Shaping a minibinder for mouse prolactin-inducible protein homolog

Our target was the prolactin-inducible protein homolog of the mouse. The site was a stretch of beta strands and neighboring loops, where tyrosines and small hydrophobic side chains lay among polar groups and an arginine.

Here is the target: QDDENVRKPLLIEIDVPSTAQENQEITVQVTVETQYRECMVIKAYLVSNEPMEGAFNYVQTRCLCNDHPIRFFWDIIITRTVTFATVIDIVREKNICPNDMAVVPITANRYYTYNTVRMN

And here is the 90-residue starting binder: MQKNVLEIPVKENPDGTITVEVDELSPKKLTEEELKEKLKIAYEIYKKDYPDEPEKVMEIVLAVYEAYRKAGKLDFEPQGEPFVKGLGLN

The two are predicted to dock like this:
């Protein structure tokens, strides 16, 4: 129990250009690694308060285990300077991890961070 | 290239309240405009979770705002709840 109450945040690295030309397609790459021994079902998606274009408007659901990190990719077409959040939710969902062996930590079950891509 | 480690872990408690933590290692203070943008995006995130509960979503956005303020991450003088309501989100 004490281990589940100790903060073990997901390690999230986001790789995205800081600038782009008008109509340039850029890729948002997110790498997620867990510090827990148990697996987790995670959902990853992008959110903005402005419309965005490209192959990005979908939720990706994966089984995250401690044996290797998971990468997510989205493509955004830059038509204006945009700020967006990358969101990682830890959820209860069946048929994602083998034998449904997954946990949801008592602490921190949603992570998000912001990035801005400036149109030059 | 931009590379981030986790900025805001968020927990929804069993009683429906939200706990928000701001990463103390983030070096940059936010301008008023940057905070407005972040709060508008937070609103969009939680509106998806609670589409029929606008007061709950606004309470969450206020909690996110208070987390930034209490962590000393703002470069302007905060106005508290009037600032959040002034965003015109609902």
């Amino acid at each position: 129990q004490d281990d589940e109450n100790v903060r073990k945040p997901l390690l999230i690295e986001i790789d995205v250009p800081s600038t782009a030309q008008e109509n340039q397609e850029i890729t948002v790459q997110v790498t997620v690694e867990t510090q827990y021994r148990e697996c987790m079902v995670i959902k990853a998606y992008l959110v903005s308060n402005e419309p965005m274009e490209g192959a990005f408007n979908y939720v990706q659901t994966r089984c995250l285990c401690n044996d290797h990190p998971i990468r997510f990719f989205w493509d955004i077409i830059i038509t204006r300077t945009v700020t967006f959040a990358t969101v990682i939710d830890i959820v209860r969902e069946k048929n994602i991890c083998p034998n449904d062996m997954a946990v949801v930590p008592i602490t921190a079950n949603r992570y998000y961070t912001y990035n801005t891509v400036r149109m030059n | 290239m931009q590379k981030n480690v986790l900025e805001i872990p968020v927990k929804e408690n069993p009683d429906g309240t939200i706990t928000v933590e701001v990463d103390e290692l983030s070096p940059k203070k936010l301008t008023e405009e940057e905070l407005k943008e972040k709060l508008k995006i937070a609103y969009e995130i939680y509106k998806k979770d609670y589409p029929d509960e606008p007061e709950k979503v606004m309470e969450i956005v206020l909690a996110v705002y208070e987390a930034y303020r209490k962590a000393g991450k703002l470069d302007f003088e905060p106005q508290g709840e009037p600032f959040v309501k002034g965003l015109g989100l609902n």

The binder's opening loop lay near target Val16, and its first strand ran alongside target Asn109 to Tyr112. Its first helix covered target Val47, Thr83 and Tyr114. Every structure and outcome you will hear about was computed, and none was measured in an experiment. Each round altered the best design so far, which I'll call the parent.

Round one changed glutamine 2 to valine, alanine 42 to valine and valine 64 to methionine. This binder was predicted to engage the target slightly more tightly, and it became the parent. In the opening loop, Val2 gave up glutamine's hydrogen bonds to target Pro17, Asn115 and Thr116. On the helices, however, Val42 and Met64 settled against target Tyr112, which their smaller predecessors had only grazed. We cannot credit any one change.

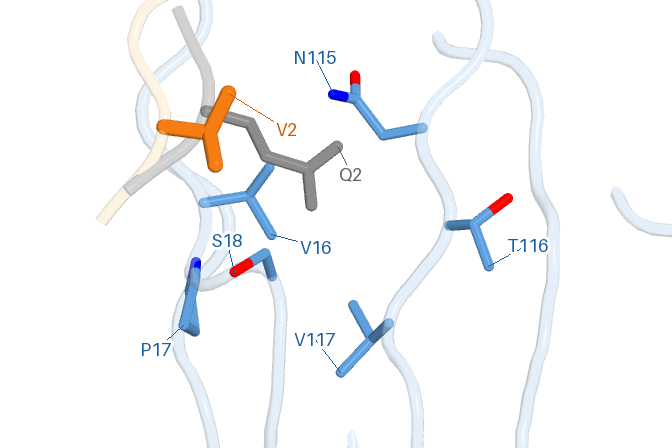
Glutamine 2 to valine near target Val16, Ser18 and Asn115, with the old side chain gray, the new one orange and target residues blue. Here and below, any dashes link polar atoms that lie close in one sampled model; the discussion ignores those that don't recur across predictions.

With valine 5 to histidine and lysine 48 to methionine, round two offered the target a slightly looser partner in the prediction. The binder's helical Met48 gained packing against target Tyr45 and Val47, and His5 hydrogen-bonded to target Thr113. But the opening loop lost backbone bonds to target Ile14 and Val16, which may have outweighed those gains.

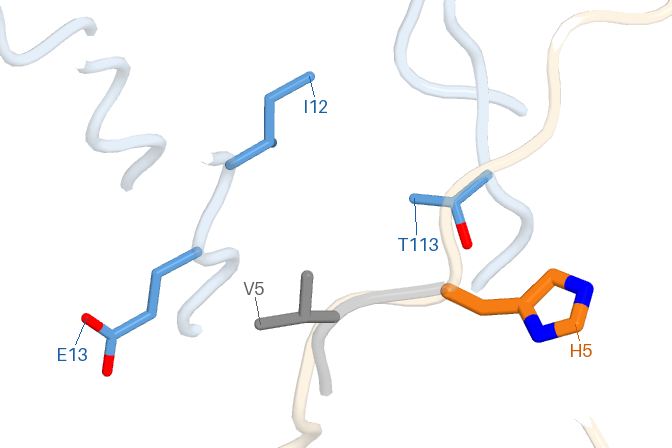
Valine 5 to histidine beside target Ile12, Glu13 and Thr113.

Round three, valine 10 to tryptophan and isoleucine 45 to glutamine, gave a large loss in predicted affinity. In the parent, Val10 on the strand and Ile45 on the helix both rested against target Arg110 and Tyr112. The variant could not be placed reliably, so crowding by tryptophan and a poorly suited polar glutamine are only plausible explanations.

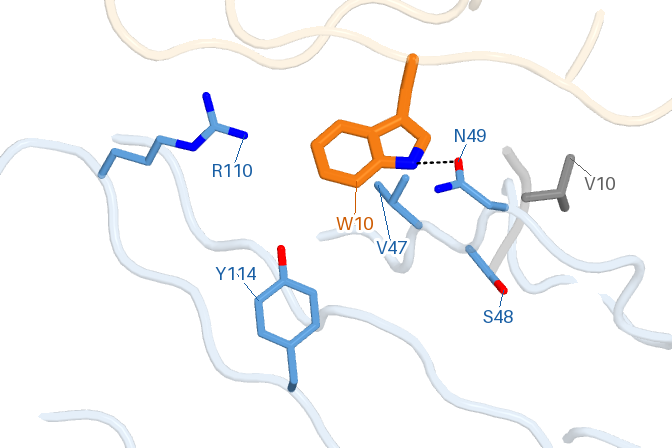
Valine 10 to tryptophan, with the parent overlaid on the variant, and target Val47, Arg110 and Tyr114.

In round four, the binder bearing valine 10 to glutamate and glutamate 37 to tyrosine was predicted to hold far less tightly. No dependable arrangement emerged. The parent's Glu37 had hydrogen-bonded to target Thr83, and its Val10 had sat against target Tyr112, where burying a charge would probably be costly.

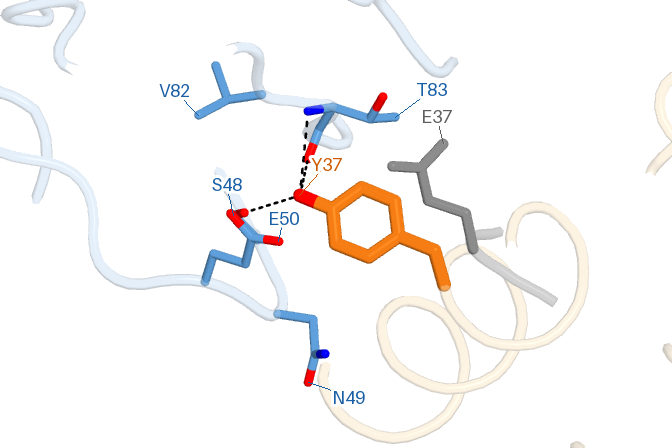
Glutamate 37 to tyrosine with target Asn49, Glu50 and Thr83.

Round five introduced glutamate 7 to aspartate, lysine 38 to leucine and valine 42 to isoleucine, making a looser predicted partner. The binder's Asp7 formed a salt bridge with target Lys8, and both helix positions kept their tyrosine contacts. Yet backbone bonds to target Ile14, Val16 and Tyr112 disappeared, suggesting that the salt bridge could not pay for disturbed strand pairing.

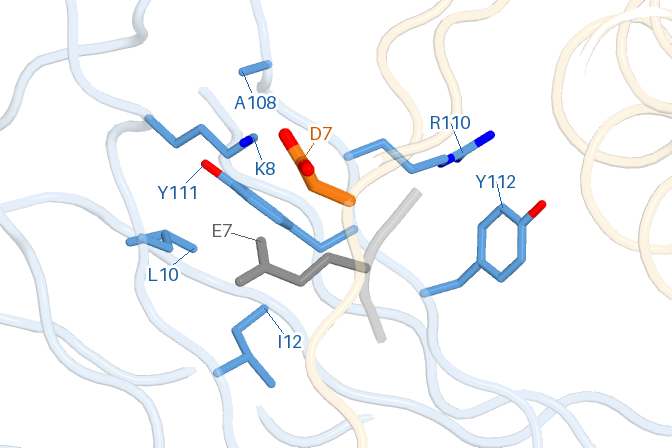
Glutamate 7 to aspartate near target Lys8 and Tyr111.

For round six, leucine 6 to threonine and isoleucine 8 to glutamine, computed affinity fell sharply. On the parent's first strand, Leu6 had made a backbone hydrogen bond to target Thr113, while Ile8 lay against target Tyr112 and Tyr114. Polar replacements may have undermined that strand, though the complex was too uncertain to show how.

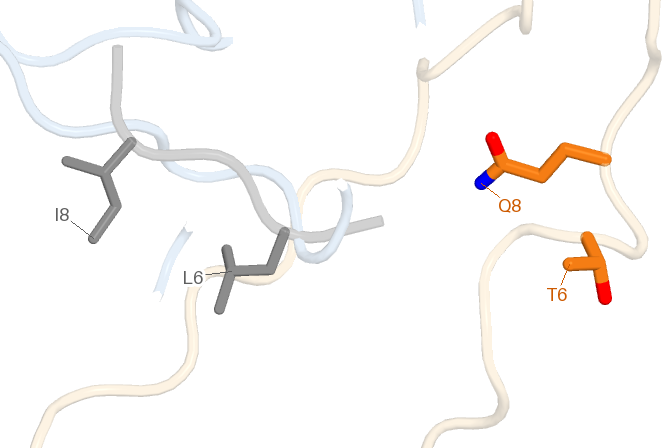
Leucine 6 to threonine and isoleucine 8 to glutamine, with the parent overlaid on the variant.

Round seven's binder, with isoleucine 8 to alanine and isoleucine 41 to leucine, was expected to bind about as tightly as the parent, which stayed. Its Ala8 lost the tyrosine packing but retained a backbone bond to target Tyr112. Its Leu41 kept most of isoleucine's contacts, including target Val47, Phe84 and Tyr114. A large side chain at position 8 was apparently dispensable here.

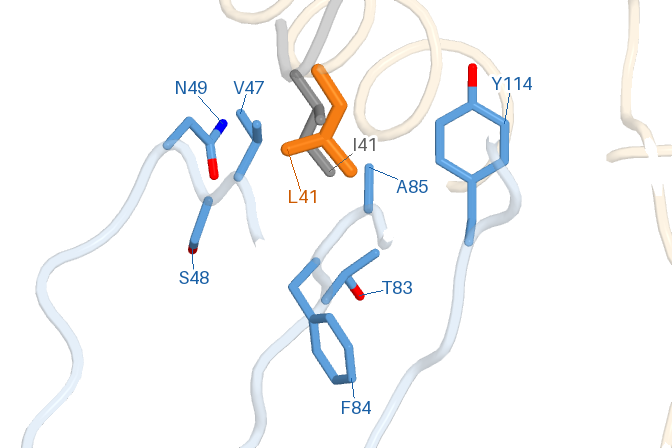
Isoleucine 41 to leucine among target Val47, Thr83, Phe84 and Tyr114.

Given glutamate 37 to histidine and tyrosine 46 to glutamine in round eight, the target was predicted to find a far looser partner. The parent's helix had met target Thr83 through Glu37 and target Arg110 through Tyr46. Aromatic rings pack well against arginine, so losing the ring may have mattered, but there was no trustworthy structure to check.

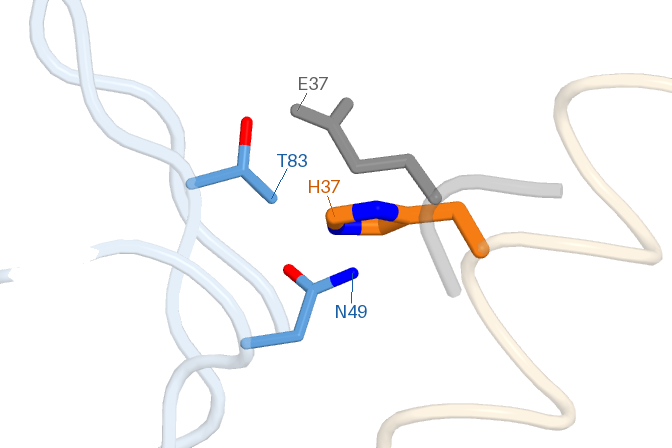
Glutamate 37 to histidine beside target Asn49 and Thr83.

Round nine combined valine 2 to isoleucine, lysine 3 to histidine and isoleucine 41 to asparagine, with a large loss in modelled affinity. The binder's position became uncertain. Its Lys3 had formed a salt bridge with target Glu13, and its Ile41 had covered the patch around target Val47 and Phe84. That patch had accepted leucine, and a small amide probably suited it much less.

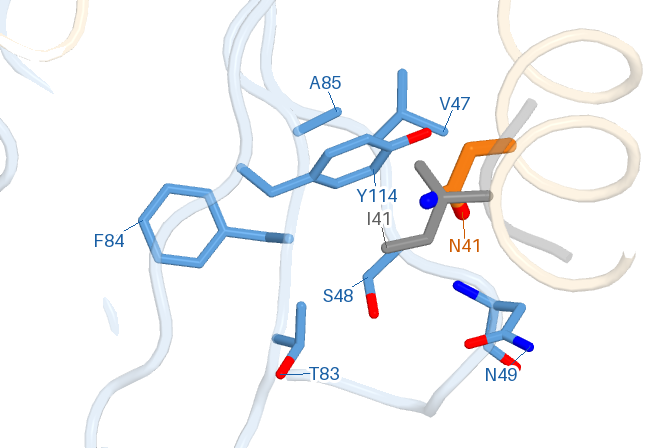
Isoleucine 41 to asparagine with target Val47, Phe84 and Tyr114.

In round ten, leucine 6 to tyrosine, valine 10 to leucine and lysine 40 to valine left the predicted grip about the same, so the parent remained. The binder's Tyr6 hydrogen-bonded to the target backbone from Tyr112 to Tyr114, while its Leu10 lost steady contact and its Val40 still touched target Asn49. Gains and losses along the strand may have cancelled.

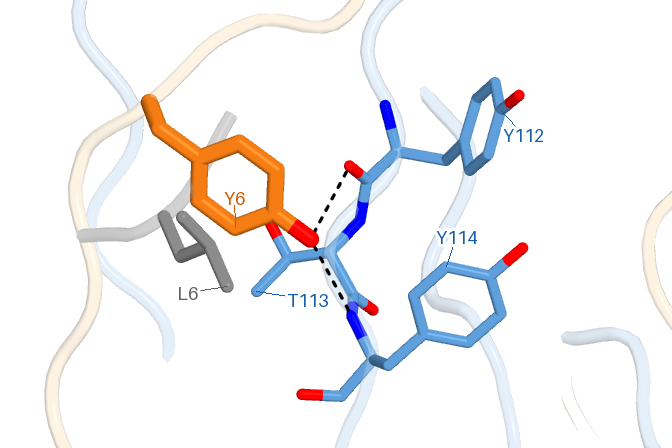
Leucine 6 to tyrosine alongside target Tyr112, Thr113 and Tyr114.

Round eleven brought valine 2 to glutamine and glutamate 7 to glutamine, making a slightly tighter predicted partner and our new parent. The restored Gln2 recovered hydrogen bonds to target Asn115 and the backbone of Pro17 and Thr116, as suits an amide that can both donate and accept. The binder's Gln7 touched target Ile12, where glutamate had touched Tyr111.

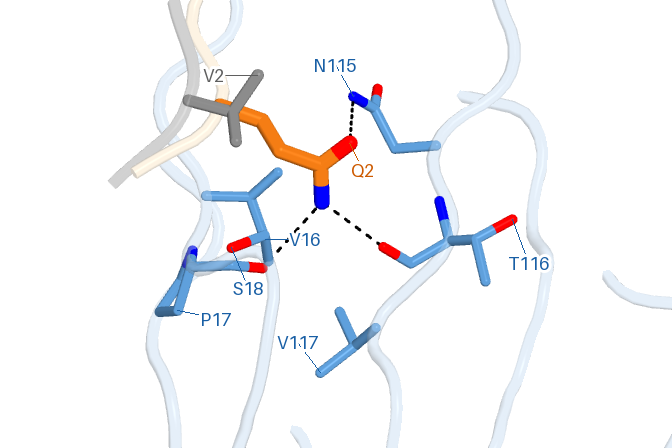
Valine 2 to glutamine near target Pro17, Asn115 and Thr116.

Round twelve, glutamine 2 to alanine and glutamate 37 to glutamine, gave a probable loss in computed affinity. The binder's Ala2 kept the backbone bond to target Val16 but had no amide for the others. Its Gln37 added a hydrogen bond to target Glu50, perhaps too little to compensate.

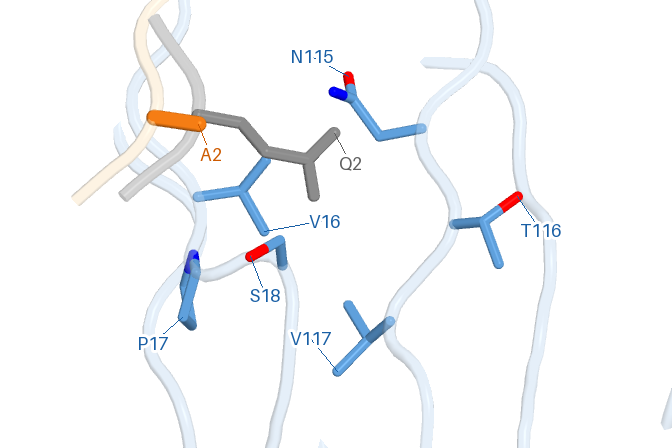
Glutamine 2 to alanine near target Val16, Pro17 and Asn115.

Carrying glutamine 2 to glutamate and lysine 11 to tryptophan, round thirteen's binder was predicted to engage less tightly. Its Glu2 only brushed the target, plausibly because a carboxylate cannot donate hydrogen bonds as glutamine does. On the strand, Trp11 lay against target Thr107 and Ala108 but lacked lysine's bond to the backbone of target Ile106.

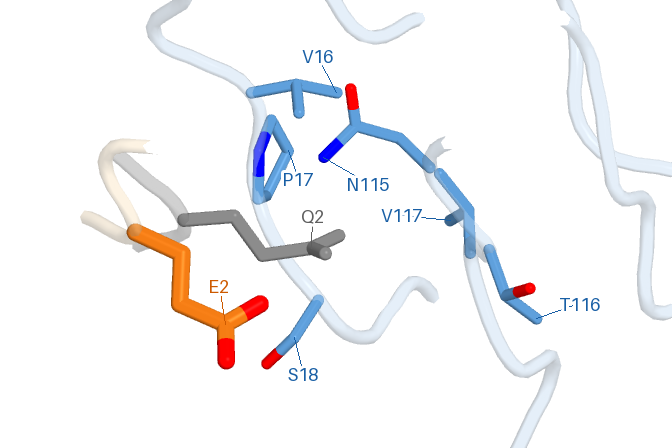
Glutamine 2 to glutamate with target Val16, Ser18 and Asn115.

In round fourteen, proline 9 to alanine, glutamate 24 to glutamine and glutamate 53 to asparagine made a slightly tighter modelled partner, and all were carried forward. The binder's Ala9 touched target Tyr111 just as proline had. Its positions 24 and 53, on the second strand and a loop, had no lasting target contact before or after. The contacts did not explain this gain.

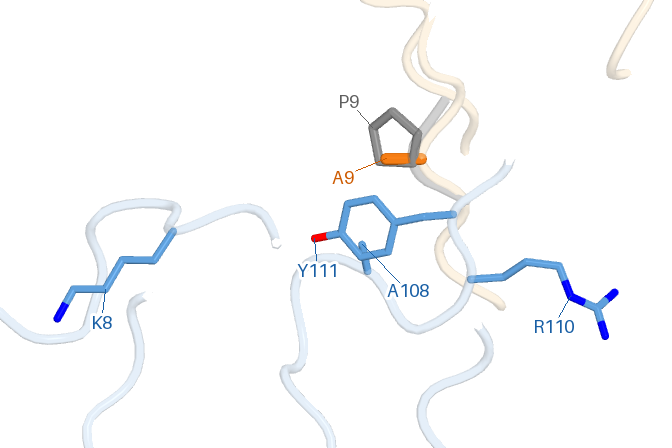
Proline 9 to alanine near target Ala108, Arg110 and Tyr111.

Round fifteen, isoleucine 41 to histidine and tyrosine 46 to glutamate, produced a steep drop in predicted affinity. No convincing complex formed. The helix had traded its packing residues at target Val47, Phe84 and Arg110 for polar ones. An acid might seem a good match for arginine, but any such attraction did not rescue this pair.

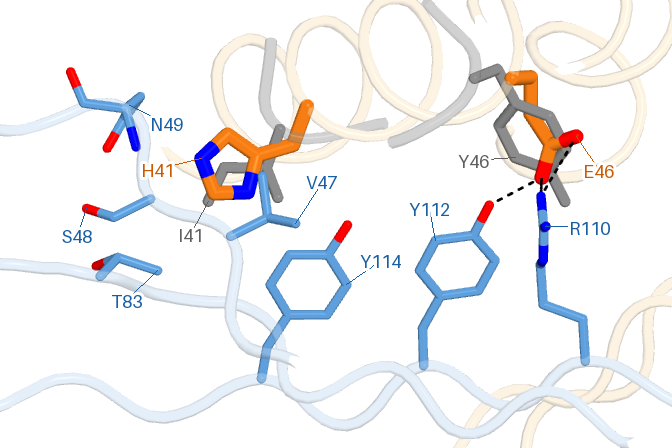
Isoleucine 41 to histidine and tyrosine 46 to glutamate, with the parent overlaid on the variant, and target Val47, Arg110 and Tyr114.

With glutamate 37 to isoleucine and tyrosine 68 to isoleucine, round sixteen's binder was predicted to hold slightly more tightly and became the parent. Its Ile37 gave up the hydrogen bond to target Thr83 but nestled against both that residue and Asn49. Removing a negative charge near target Glu50 may also have helped. On the second helix, Ile68 made no steady contact where tyrosine had grazed target Tyr114.

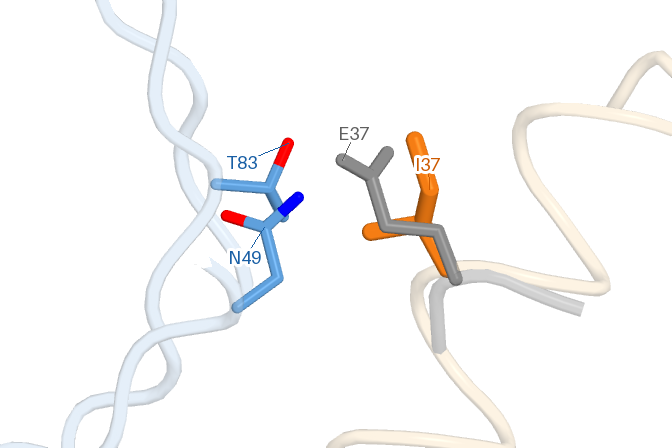
Glutamate 37 to isoleucine beside target Asn49 and Thr83.

Round seventeen changed valine 42 to alanine and methionine 64 to valine, giving the target a tighter predicted partner, which we carried forward. Both helix positions now only skimmed target Tyr112, while the binder's Ile45 gained contact with target Arg110. Smaller side chains may have let the helix sit better in this parent. Notice that all of round one had now been undone.

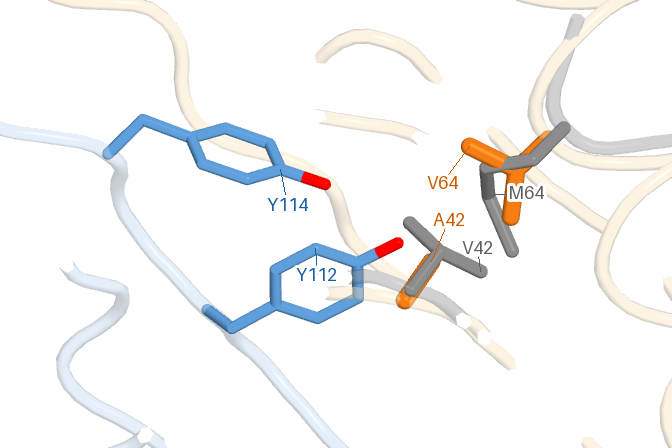
Valine 42 to alanine and methionine 64 to valine near target Tyr112 and Tyr114.

Round eighteen, glutamine 2 to leucine, valine 5 to isoleucine and lysine 11 to glutamine, showed a loss in computed affinity. The binder's Gln11 added hydrogen bonds to the backbone of target Ala108 and Asn109. However, its Ile5 slipped off target Thr113, and its Leu2 kept none of glutamine's contacts, again suggesting that the amide mattered.

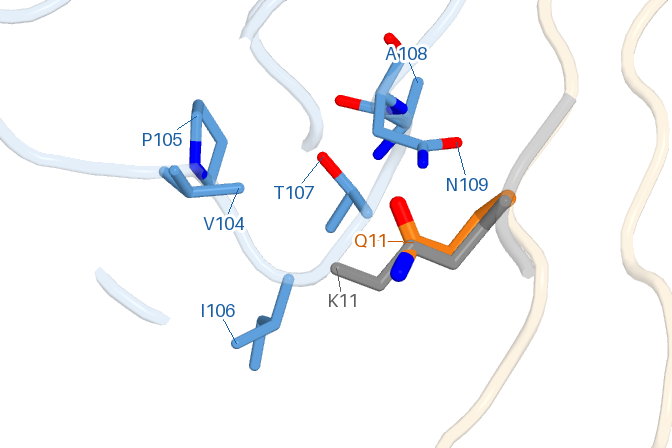
Lysine 11 to glutamine alongside target Ile106, Thr107, Ala108 and Asn109.

The best design was therefore the one from round seventeen: MQKNVLQIAVKENPDGTITVEVDQLSPKKLTEEELKIKLKIAYEIYKKDYPDNPEKVMEIVLAVYEAIRKAGKLDFEPQGEPFVKGLGLN

It was predicted to bind far better than the starting binder, from which it differed by Gln7, Ala9, Gln24, Ile37, Asn53 and Ile68.

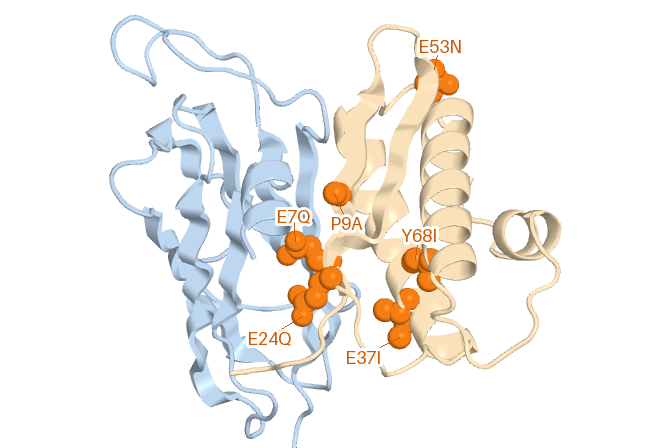
The whole final complex, with the target pale blue, the binder pale orange and side chains that differ from the start as orange spheres.

So what did this target want? The predictions favored a binder strand whose positions 6, 8 and 10 paired with the target backbone between Asn109 and Tyr114. Ahead of it, they generally favored glutamine at position 2, bonding around target Pro17 and Asn115. On the helix, they favored aliphatic side chains: isoleucine at 37 and 45, and isoleucine or leucine at 41, over the surface around target Val47 and Thr83. The binder's Tyr46 and Asp49 met target Arg110 with a ring and a salt bridge, and small residues ultimately served better at 42 and 64.

The predictions argued against polar replacements at binder positions 41, 45 and 46, or at 6 and 8 together, and against tryptophan or glutamate at 10. Those changes always came with others, so take each as a warning whose individual cost remains untested.